A nanobody against a HicB family antitoxin

The starting design is a nanobody that sets all three CDR loops against a HicB family antitoxin from Acidobacteriota, covering a strand and the helix beside it. The structures and every gain or loss in binding described here come from computation, and none has been checked by experiment.

Target sequence: MEYKGFNAKVEYSADDEVFWGRLLGVDDIVTFEGKSVRELKRSMKDSVEFYLDICSRAGQEPRKKFSGKLLLRLTPELHAEIAKAAEASGQSINEWSKRVFQQAVKG

Starting nanobody: QVQLVESGGGLVQPGGRLRLSCAASGFTFRFSAMQWYRQSPGTERELVAAIMSGGGLTDYGDSVKGRFTISRDNAKTTVYLEMNSLKPEDTATYYCSARARGTPYWGRGTQVTVSS

In silico complex, binder last:
Amino acid sequence: MEYKGFNAKVEYSADDEVFWGRLLGVDDIVTFEGKSVRELKRSMKDSVEFYLDICSRAGQEPRKKFSGKLLLRLTPELHAEIAKAAEASGQSINEWSKRVFQQAVKG
Amino acid sequence: QVQLVESGGGLVQPGGRLRLSCAASGFTFRFSAMQWYRQSPGTERELVAAIMSGGGLTDYGDSVKGRFTISRDNAKTTVYLEMNSLKPEDTATYYCSARARGTPYWGRGTQVTVSS
């Protein structure tokens, strides 16, 4: 689900017999619920608008900031495989990994 | 359906304190943001305090900052407003509000009167 550039992960709560969503890419916990797709969409819109309003009043950035730096912990075997693949393609590990990540994110 | 029941209002002297409670039902409280609003006769409702579902993000109206504290207890499905250093200007009907399934809901309100 998407609204104003925010994405939400939707789950079903069996205990509450309701669907609920949580905003992704934000530092705070922002949730909403609905018993239908229509209710969920309305609830997401309302929650995003309210969250943005509160952030604006507080002078707080509504989206999580990312440096672009990512540290990974890999097995030695996987690390060696990546290094070999990058060398074979004439790329640094960083360049090779960025290309793979871009492909995986697109789908 | 959604029910919000405020309590804890009353008459108090300037400088006094009150604690308002709002018992909530008919929606999944832990997933919803909660708010307190107030209204004096002849004025529009104004936001007093807000708290997001996680309890970590709060907001306050400028006139109550530092004097009022909003909190929530998800196990009791209750939101609170701790009001300290009350002033005559705080006299109003206080309303609990919830954002449930894309719609704001309102309690019936509880009267707070600050007078000598």
């Amino acid at each position: 689900m998407e609204y104003k550039g925010f994405n939400a992960k939707v789950e079903y709560s069996a205990d509450d017999e309701v669907f609920w969503g949580r905003l992704l890419g934000v530092d705070d916990i922002v949730t909403f619920e609905g018993k239908s797709v229509r209710e969920l969409k309305r609830s997401m819109k309302d929650s995003v608008e309210f969250y943005l309003d509160i952030c604006s009043r507080a002078g707080q950035e509504p989206r999580k900031k990312f440096s672009g730096k990512l540290l990974l912990r890999l097995t030695p075997e996987l690390h060696a495989e990546i290094a070999k693949a990058a060398e074979a393609s004439g790329q640094s590990i960083n360049e090779w990994s960025k290309r793979v990540f871009q492909q995986a994110v697109k789908g | 359906q959604v029910q919000l029941v405020e309590s804890g209002g009353g008459l108090v002297q300037p400088g006094g304190r009150l604690r308002l409670s709002c018992a909530a039902s008919g929606f999944t409280f832990r997933f919803s943001a909660m708010q307190w609003y107030r209204q004096s006769p002849g004025t529009e409702r104004e936001l007093v305090a807000a708290i997001m579902s996680g309890g970590g993000l709060t907001d306050y109206g400028d006139s109550v900052k530092g004097r009022f504290t909003i909190s929530r207890d998800n196990a009791k499905t209750t939101v609170y407003l701790e009001m300290n250093s009350l002033k005559p200007e705080d006299t109003a009907t206080y309303y609990c509000s919830a954002r449930a399934r894309g719609t704001p809901y309102w309690g019936r309100g509880t009267q707070v009167t600050v007078s000598s």

Numbering runs sequentially along each chain, without an antibody scheme. On the helix, target Phe50 is surrounded by binder Ala33, Gln35, Ala50, Met52 and Arg99, while binder Leu57 and Asp59 cover target Ile54. On the strand, binder Phe31 and Ser53 hydrogen-bond to target Thr31, and binder Thr28 to target Glu33. Salt bridges join binder Arg30, Asp59, Arg99 and Arg101 to target Asp16, Arg57, Asp46 and Glu33, respectively. Each candidate is built on and compared with the baseline, the best design so far.

The first candidate, A33N/A50S, comes out level in the prediction. Both new side chains still lie against target Phe50, and Asn33 adds a hydrogen bond to target Ser47, but binder Arg101 loses its salt bridge. The changes may cancel, and the start remains the baseline.

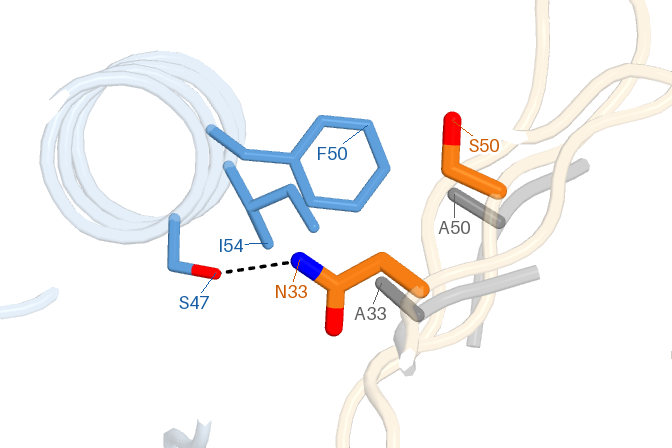
A33N/A50S near target Ser47, Phe50 and Ile54, with old side chains gray, new ones orange and target residues blue. These views use one predicted model apiece and draw its polar contacts as dashes; the discussion ignores those that don't recur across predictions.

R101G leaves predicted binding about the same and is not kept. The arginine's salt bridge to target Glu33 goes, but the loop's backbone now hydrogen-bonds to target Glu33, Arg42 and Ser43, which perhaps compensates.

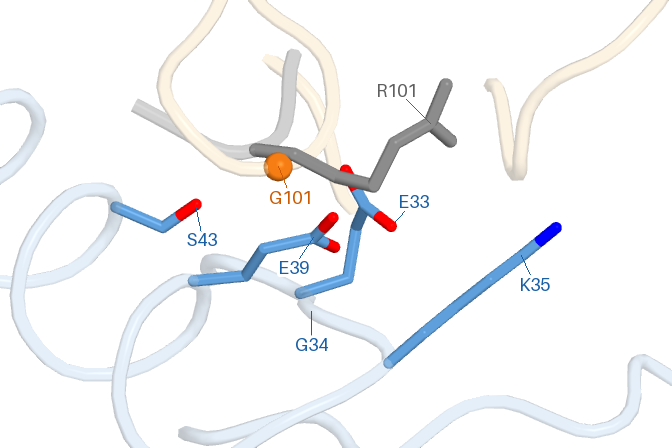
R101G beside target Glu33, Gly34 and Glu39.

G102H is predicted to diminish binding. Histidine rests on target Arg42, which glycine only grazes, but binder Arg99 and Arg101 lose packing against the target. A side chain here seems to displace its CDR3 neighbours.

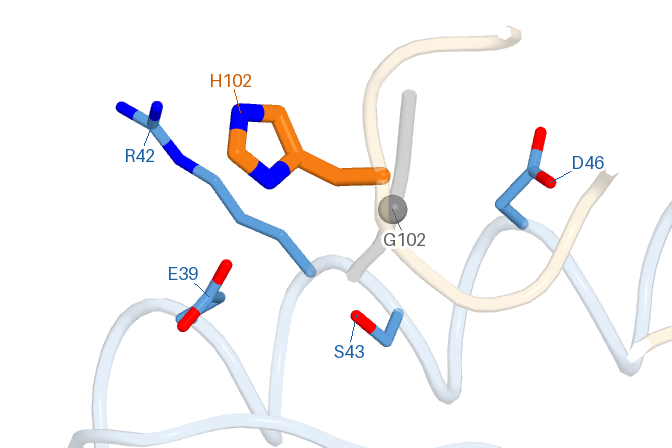
G102H near target Arg42, Ser43 and Asp46.

With L57W, the modelled interface deteriorates sharply. The indole reaches target Cys55 and Gln60 but gives up leucine's contact with target Tyr51, and binder Met52 comes off target Ile54. The ring is probably too bulky to sit there without disturbing CDR2.

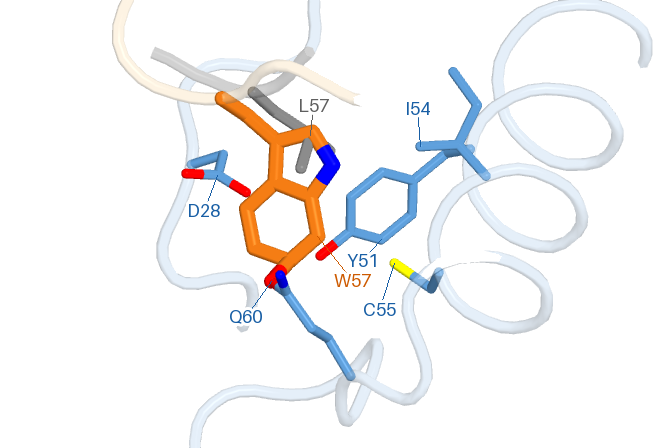
L57W among target Tyr51, Ile54, Cys55 and Gln60.

A33N/M52L comes out ahead in the prediction and becomes the baseline. Asn33 stays against target Phe50. Leu52 keeps methionine's contacts with target Val30, Phe50 and Tyr51, a hydrophobic patch suited to a branched aliphatic side chain, and trades target Ile54 for Asp28. Binder Leu57 loses some packing, while the backbone of binder Gly102 bonds to target Ser43. This comparison cannot divide the credit between the mutations.

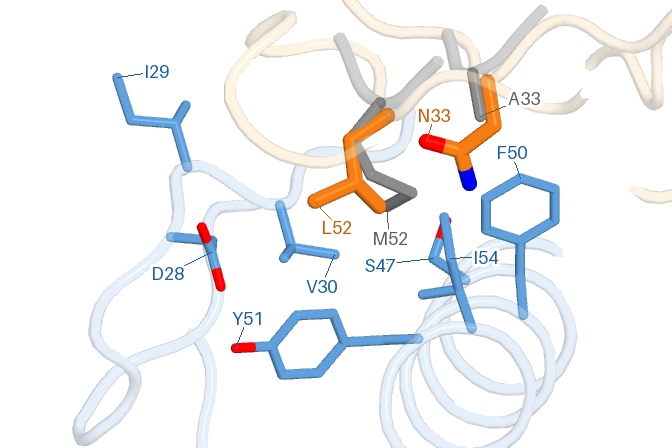
A33N/M52L with target Asp28, Val30, Phe50 and Tyr51.

N33V is far inferior by the score. Valine still touches target Phe50, but binder Gln35 loses that ring and binder Leu52 leaves target Asp28. Valine may lack the shape or polarity that lets asparagine fit among these neighbours.

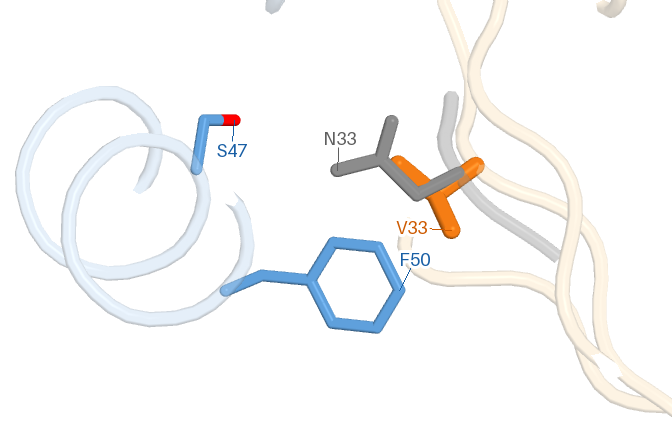
N33V beside target Ser47 and Phe50.

G102R falls far behind in the prediction. Glycine's backbone hydrogen bonds to target Arg42 and Ser43 disappear, and a positive charge now sits close to that same arginine. Binder Arg99 and Arg101 lose packing just as with histidine, suggesting repulsion on top of crowding.

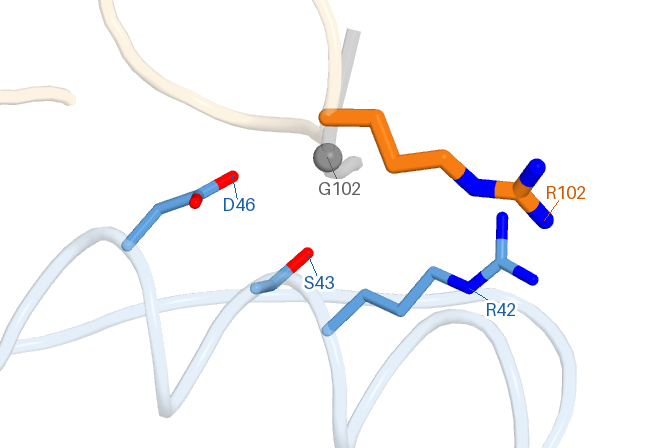
G102R near target Arg42, Ser43 and Asp46.

A50W/G56Y is predicted to diminish binding greatly. Trp50 lies on target Ile54 and Arg57 instead of target Phe50, and Tyr56 reaches target Ile29. Meanwhile binder Thr28 loses its hydrogen bonding to target Glu33, and binder Leu52 leaves target Val30. Either ring, or both, may be shifting the nanobody.

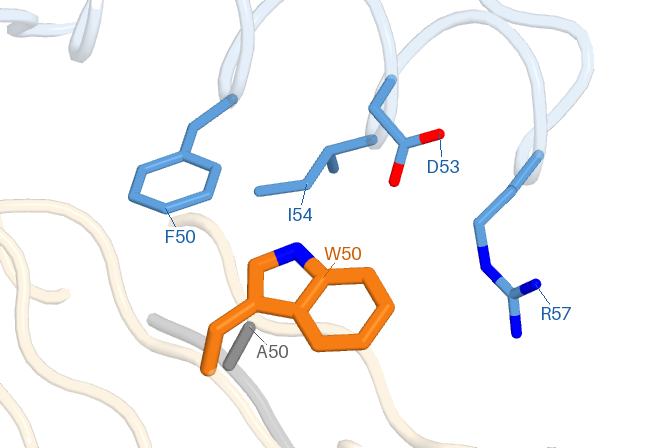
A50W with target Phe50, Ile54 and Arg57.

The modelled interface deteriorates badly with S53G/D59E. Removing the serine hydroxyl costs the hydrogen bonds to target Thr31, and the longer glutamate still touches target Ile54 and Arg57 but no longer makes the salt bridge. Either loss could account for the drop.

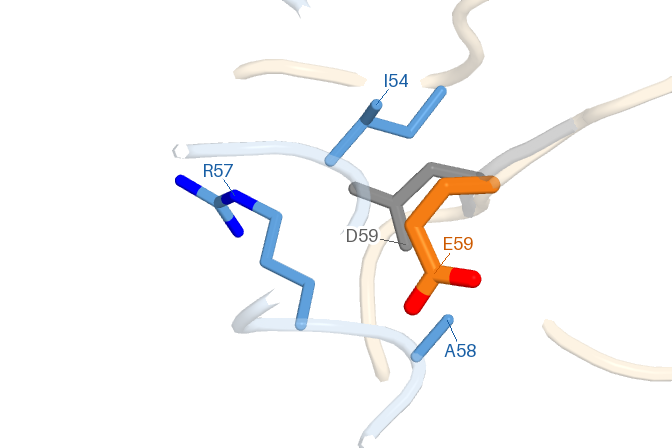
D59E beside target Ile54, Arg57 and Ala58.

F27N/R99K ties with the baseline by the score and is set aside. Lysine preserves the salt bridge to target Asp46, so charge may be the main requirement there. Asn27 gains a hydrogen bond to the backbone of target Asp16, while binder Thr28 stops hydrogen-bonding to target Glu33.

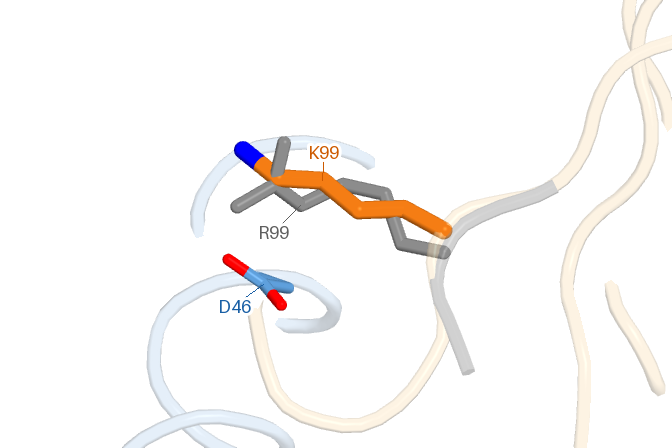
R99K facing target Asp46.

A50S/A100N is predicted to boost binding, and both mutations are carried forward. Ser50 keeps alanine's contact with target Phe50 and adds target Ile54. Asn100 hydrogen-bonds to target Glu33 from a position that had no consistent contact, and the backbone of binder Gly102 switches from target Ser43 to Asp46. These modest enlargements plausibly add contact without crowding, though neither is tested alone.

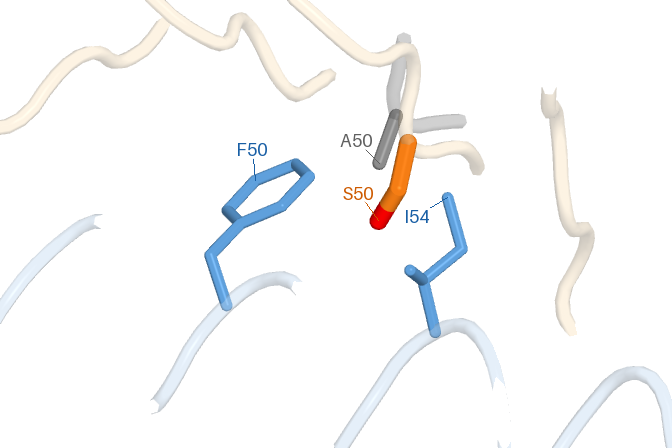
A50S beside target Phe50 and Ile54.

S32A makes no appreciable difference to the prediction, so the baseline stands. Serine only brushes target Thr31 and alanine makes no lasting contact, suggesting that this hydroxyl contributes little.

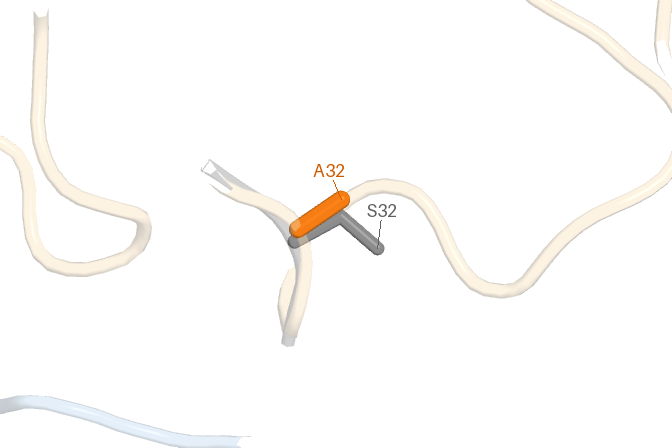
S32A, with no target residue near enough to draw.

S50R/G102K comes out far behind in the prediction. Arg50 retains serine's packing and forms a salt bridge with target Asp53, but also approaches the like charge of target Arg57. Lys102 forfeits the backbone bond to target Asp46, and binder Arg99 again loses its packing there. Both sites could contribute.

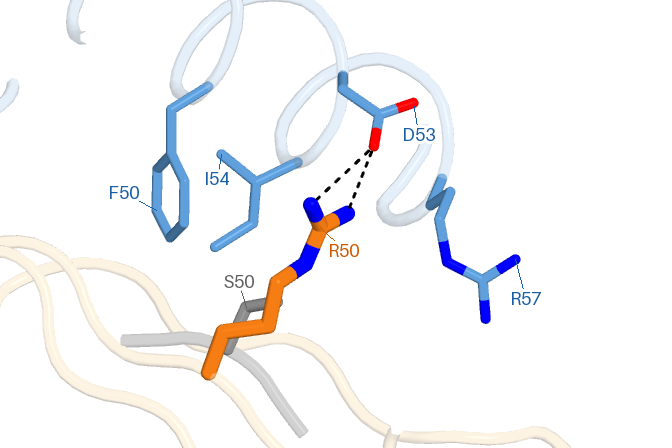
S50R among target Phe50, Asp53, Ile54 and Arg57.

M34V/Q35Y is inferior by the score. Binder residue 34 hardly meets the target in either form, while Tyr35 stays on target Phe50 and adds a hydrogen bond to target Asp53. The cost may lie in binder Phe31 losing its backbone bond to target Thr31, or in altered packing inside the nanobody.

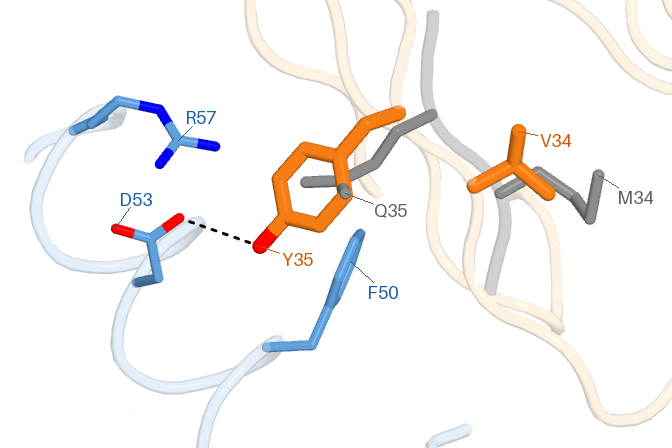
M34V/Q35Y near target Phe50, Asp53 and Arg57.

With G54D the modelled interface improves, giving a new baseline. Aspartate settles against target Ile29, which glycine scarcely reaches, although binder Ser53 loses its bond to the backbone of target Thr31. No salt bridge appears, so the benefit may come from packing more than from charge.

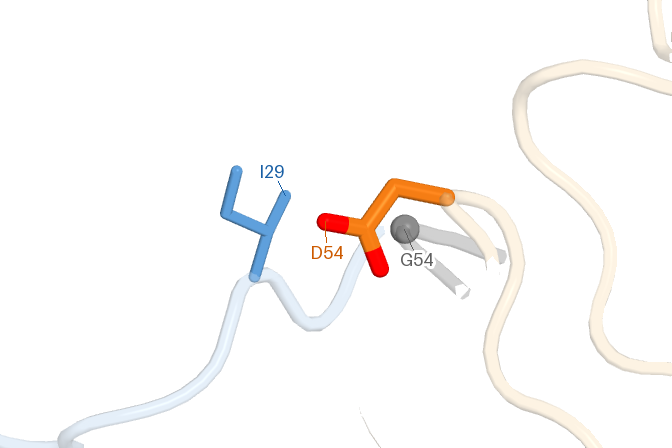
G54D beside target Ile29.

S53Y/D59G is predicted to diminish binding substantially. Tyr53 leans on target Ile29 and Thr31 without serine's hydrogen bond, and Gly59 all but lets go of target Ile54 and Arg57. Binder Thr28 and Phe31 also lose packing, and new contacts near the end of the helix apparently cannot compensate.

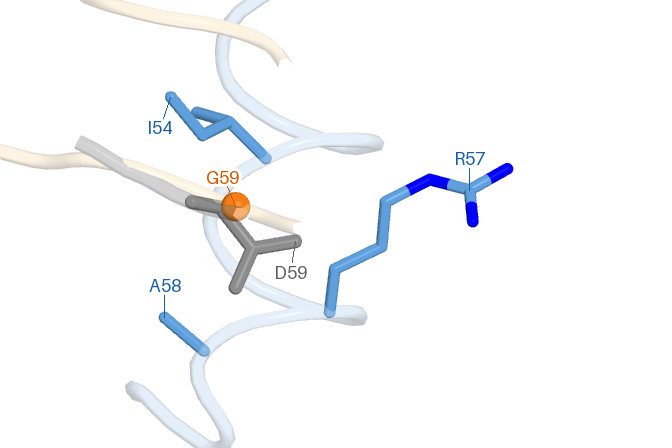
D59G near target Ile54, Arg57 and Ala58.

By the score, R30Y/D59M is far inferior. Tyr30 replaces the salt bridge to target Asp16 with a hydrogen bond and packing, while Met59 touches target Ile54 and Arg57 as aspartate does. Binder Arg101 also moves near target Lys35. Poorer charge complementarity is a reasonable guess, and it could stem from either mutation.

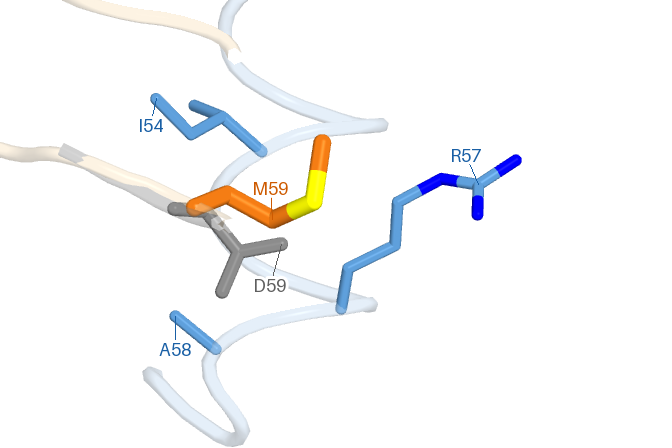
D59M beside target Ile54, Arg57 and Ala58.

R101H comes out even in the prediction and is not adopted. Histidine gives up the salt bridges to target Glu33 and Glu39, but touches both and hydrogen-bonds to the former. As with glycine, other polar contacts seem able to stand in for the charge.

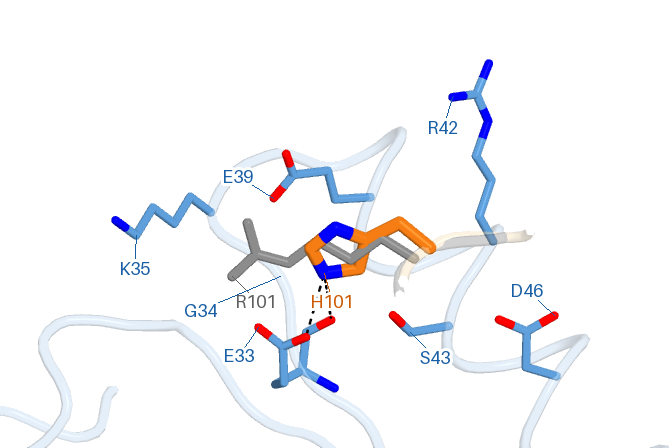
R101H with target Glu33, Lys35 and Glu39.

The reversion N33A lands far behind in the prediction. Both side chains touch target Phe50, and although binder Phe31 loses target Val18 and Glu33, other contacts form, so the contacts do not readily explain so large a drop. This single mutation does show that the prediction depends on binder Asn33 in this background.

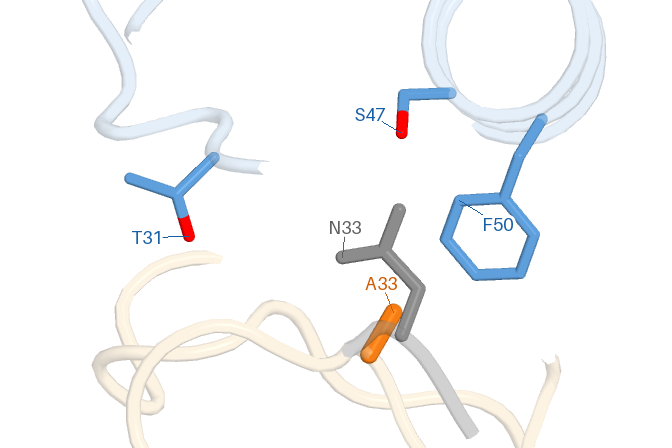
N33A near target Thr31, Ser47 and Phe50.

The best design overall carries A33N/A50S/M52L/G54D/A100N. It comes out far ahead of the start in the prediction, and its interface is modelled with confidence.

Final nanobody: QVQLVESGGGLVQPGGRLRLSCAASGFTFRFSNMQWYRQSPGTERELVASILSDGGLTDYGDSVKGRFTISRDNAKTTVYLEMNSLKPEDTATYYCSARNRGTPYWGRGTQVTVSS

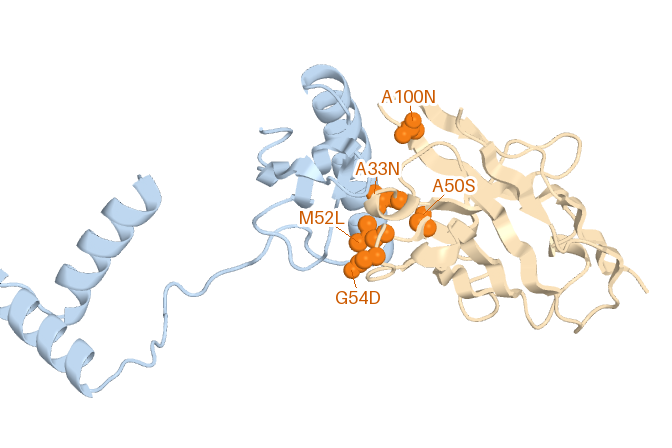
The final complex, with the target pale blue, the binder pale orange and side chains that differ from the start as orange spheres.

The predictions favor a binder that encloses target Phe50 and Ile54 with small to medium side chains: Asn33, Gln35, Ser50, Leu52 and Leu57. Asparagine is clearly preferred to alanine or valine at binder position 33, whereas Ser50 and Leu52 are supported only as members of pairs. Toward the strand, they favor aromatic Phe31 on target Trp20, a small hydroxyl at binder 53 for target Thr31, Asp54 against target Ile29, and polar Thr28 and Asn100 for target Glu33.

Around the edge, the favored designs keep positive binder residues 30 and 99 opposite target Asp16 and Asp46, and Asp59 beside target Arg57, though these positions are only changed in pairs. Binder position 101 is tolerant, but 102 is best left as glycine, with its backbone against the helix. The things to avoid, by these predictions, are large aromatic rings in CDR2 and added positive charge near target Arg42 or Arg57, even when the new side chain makes contacts of its own.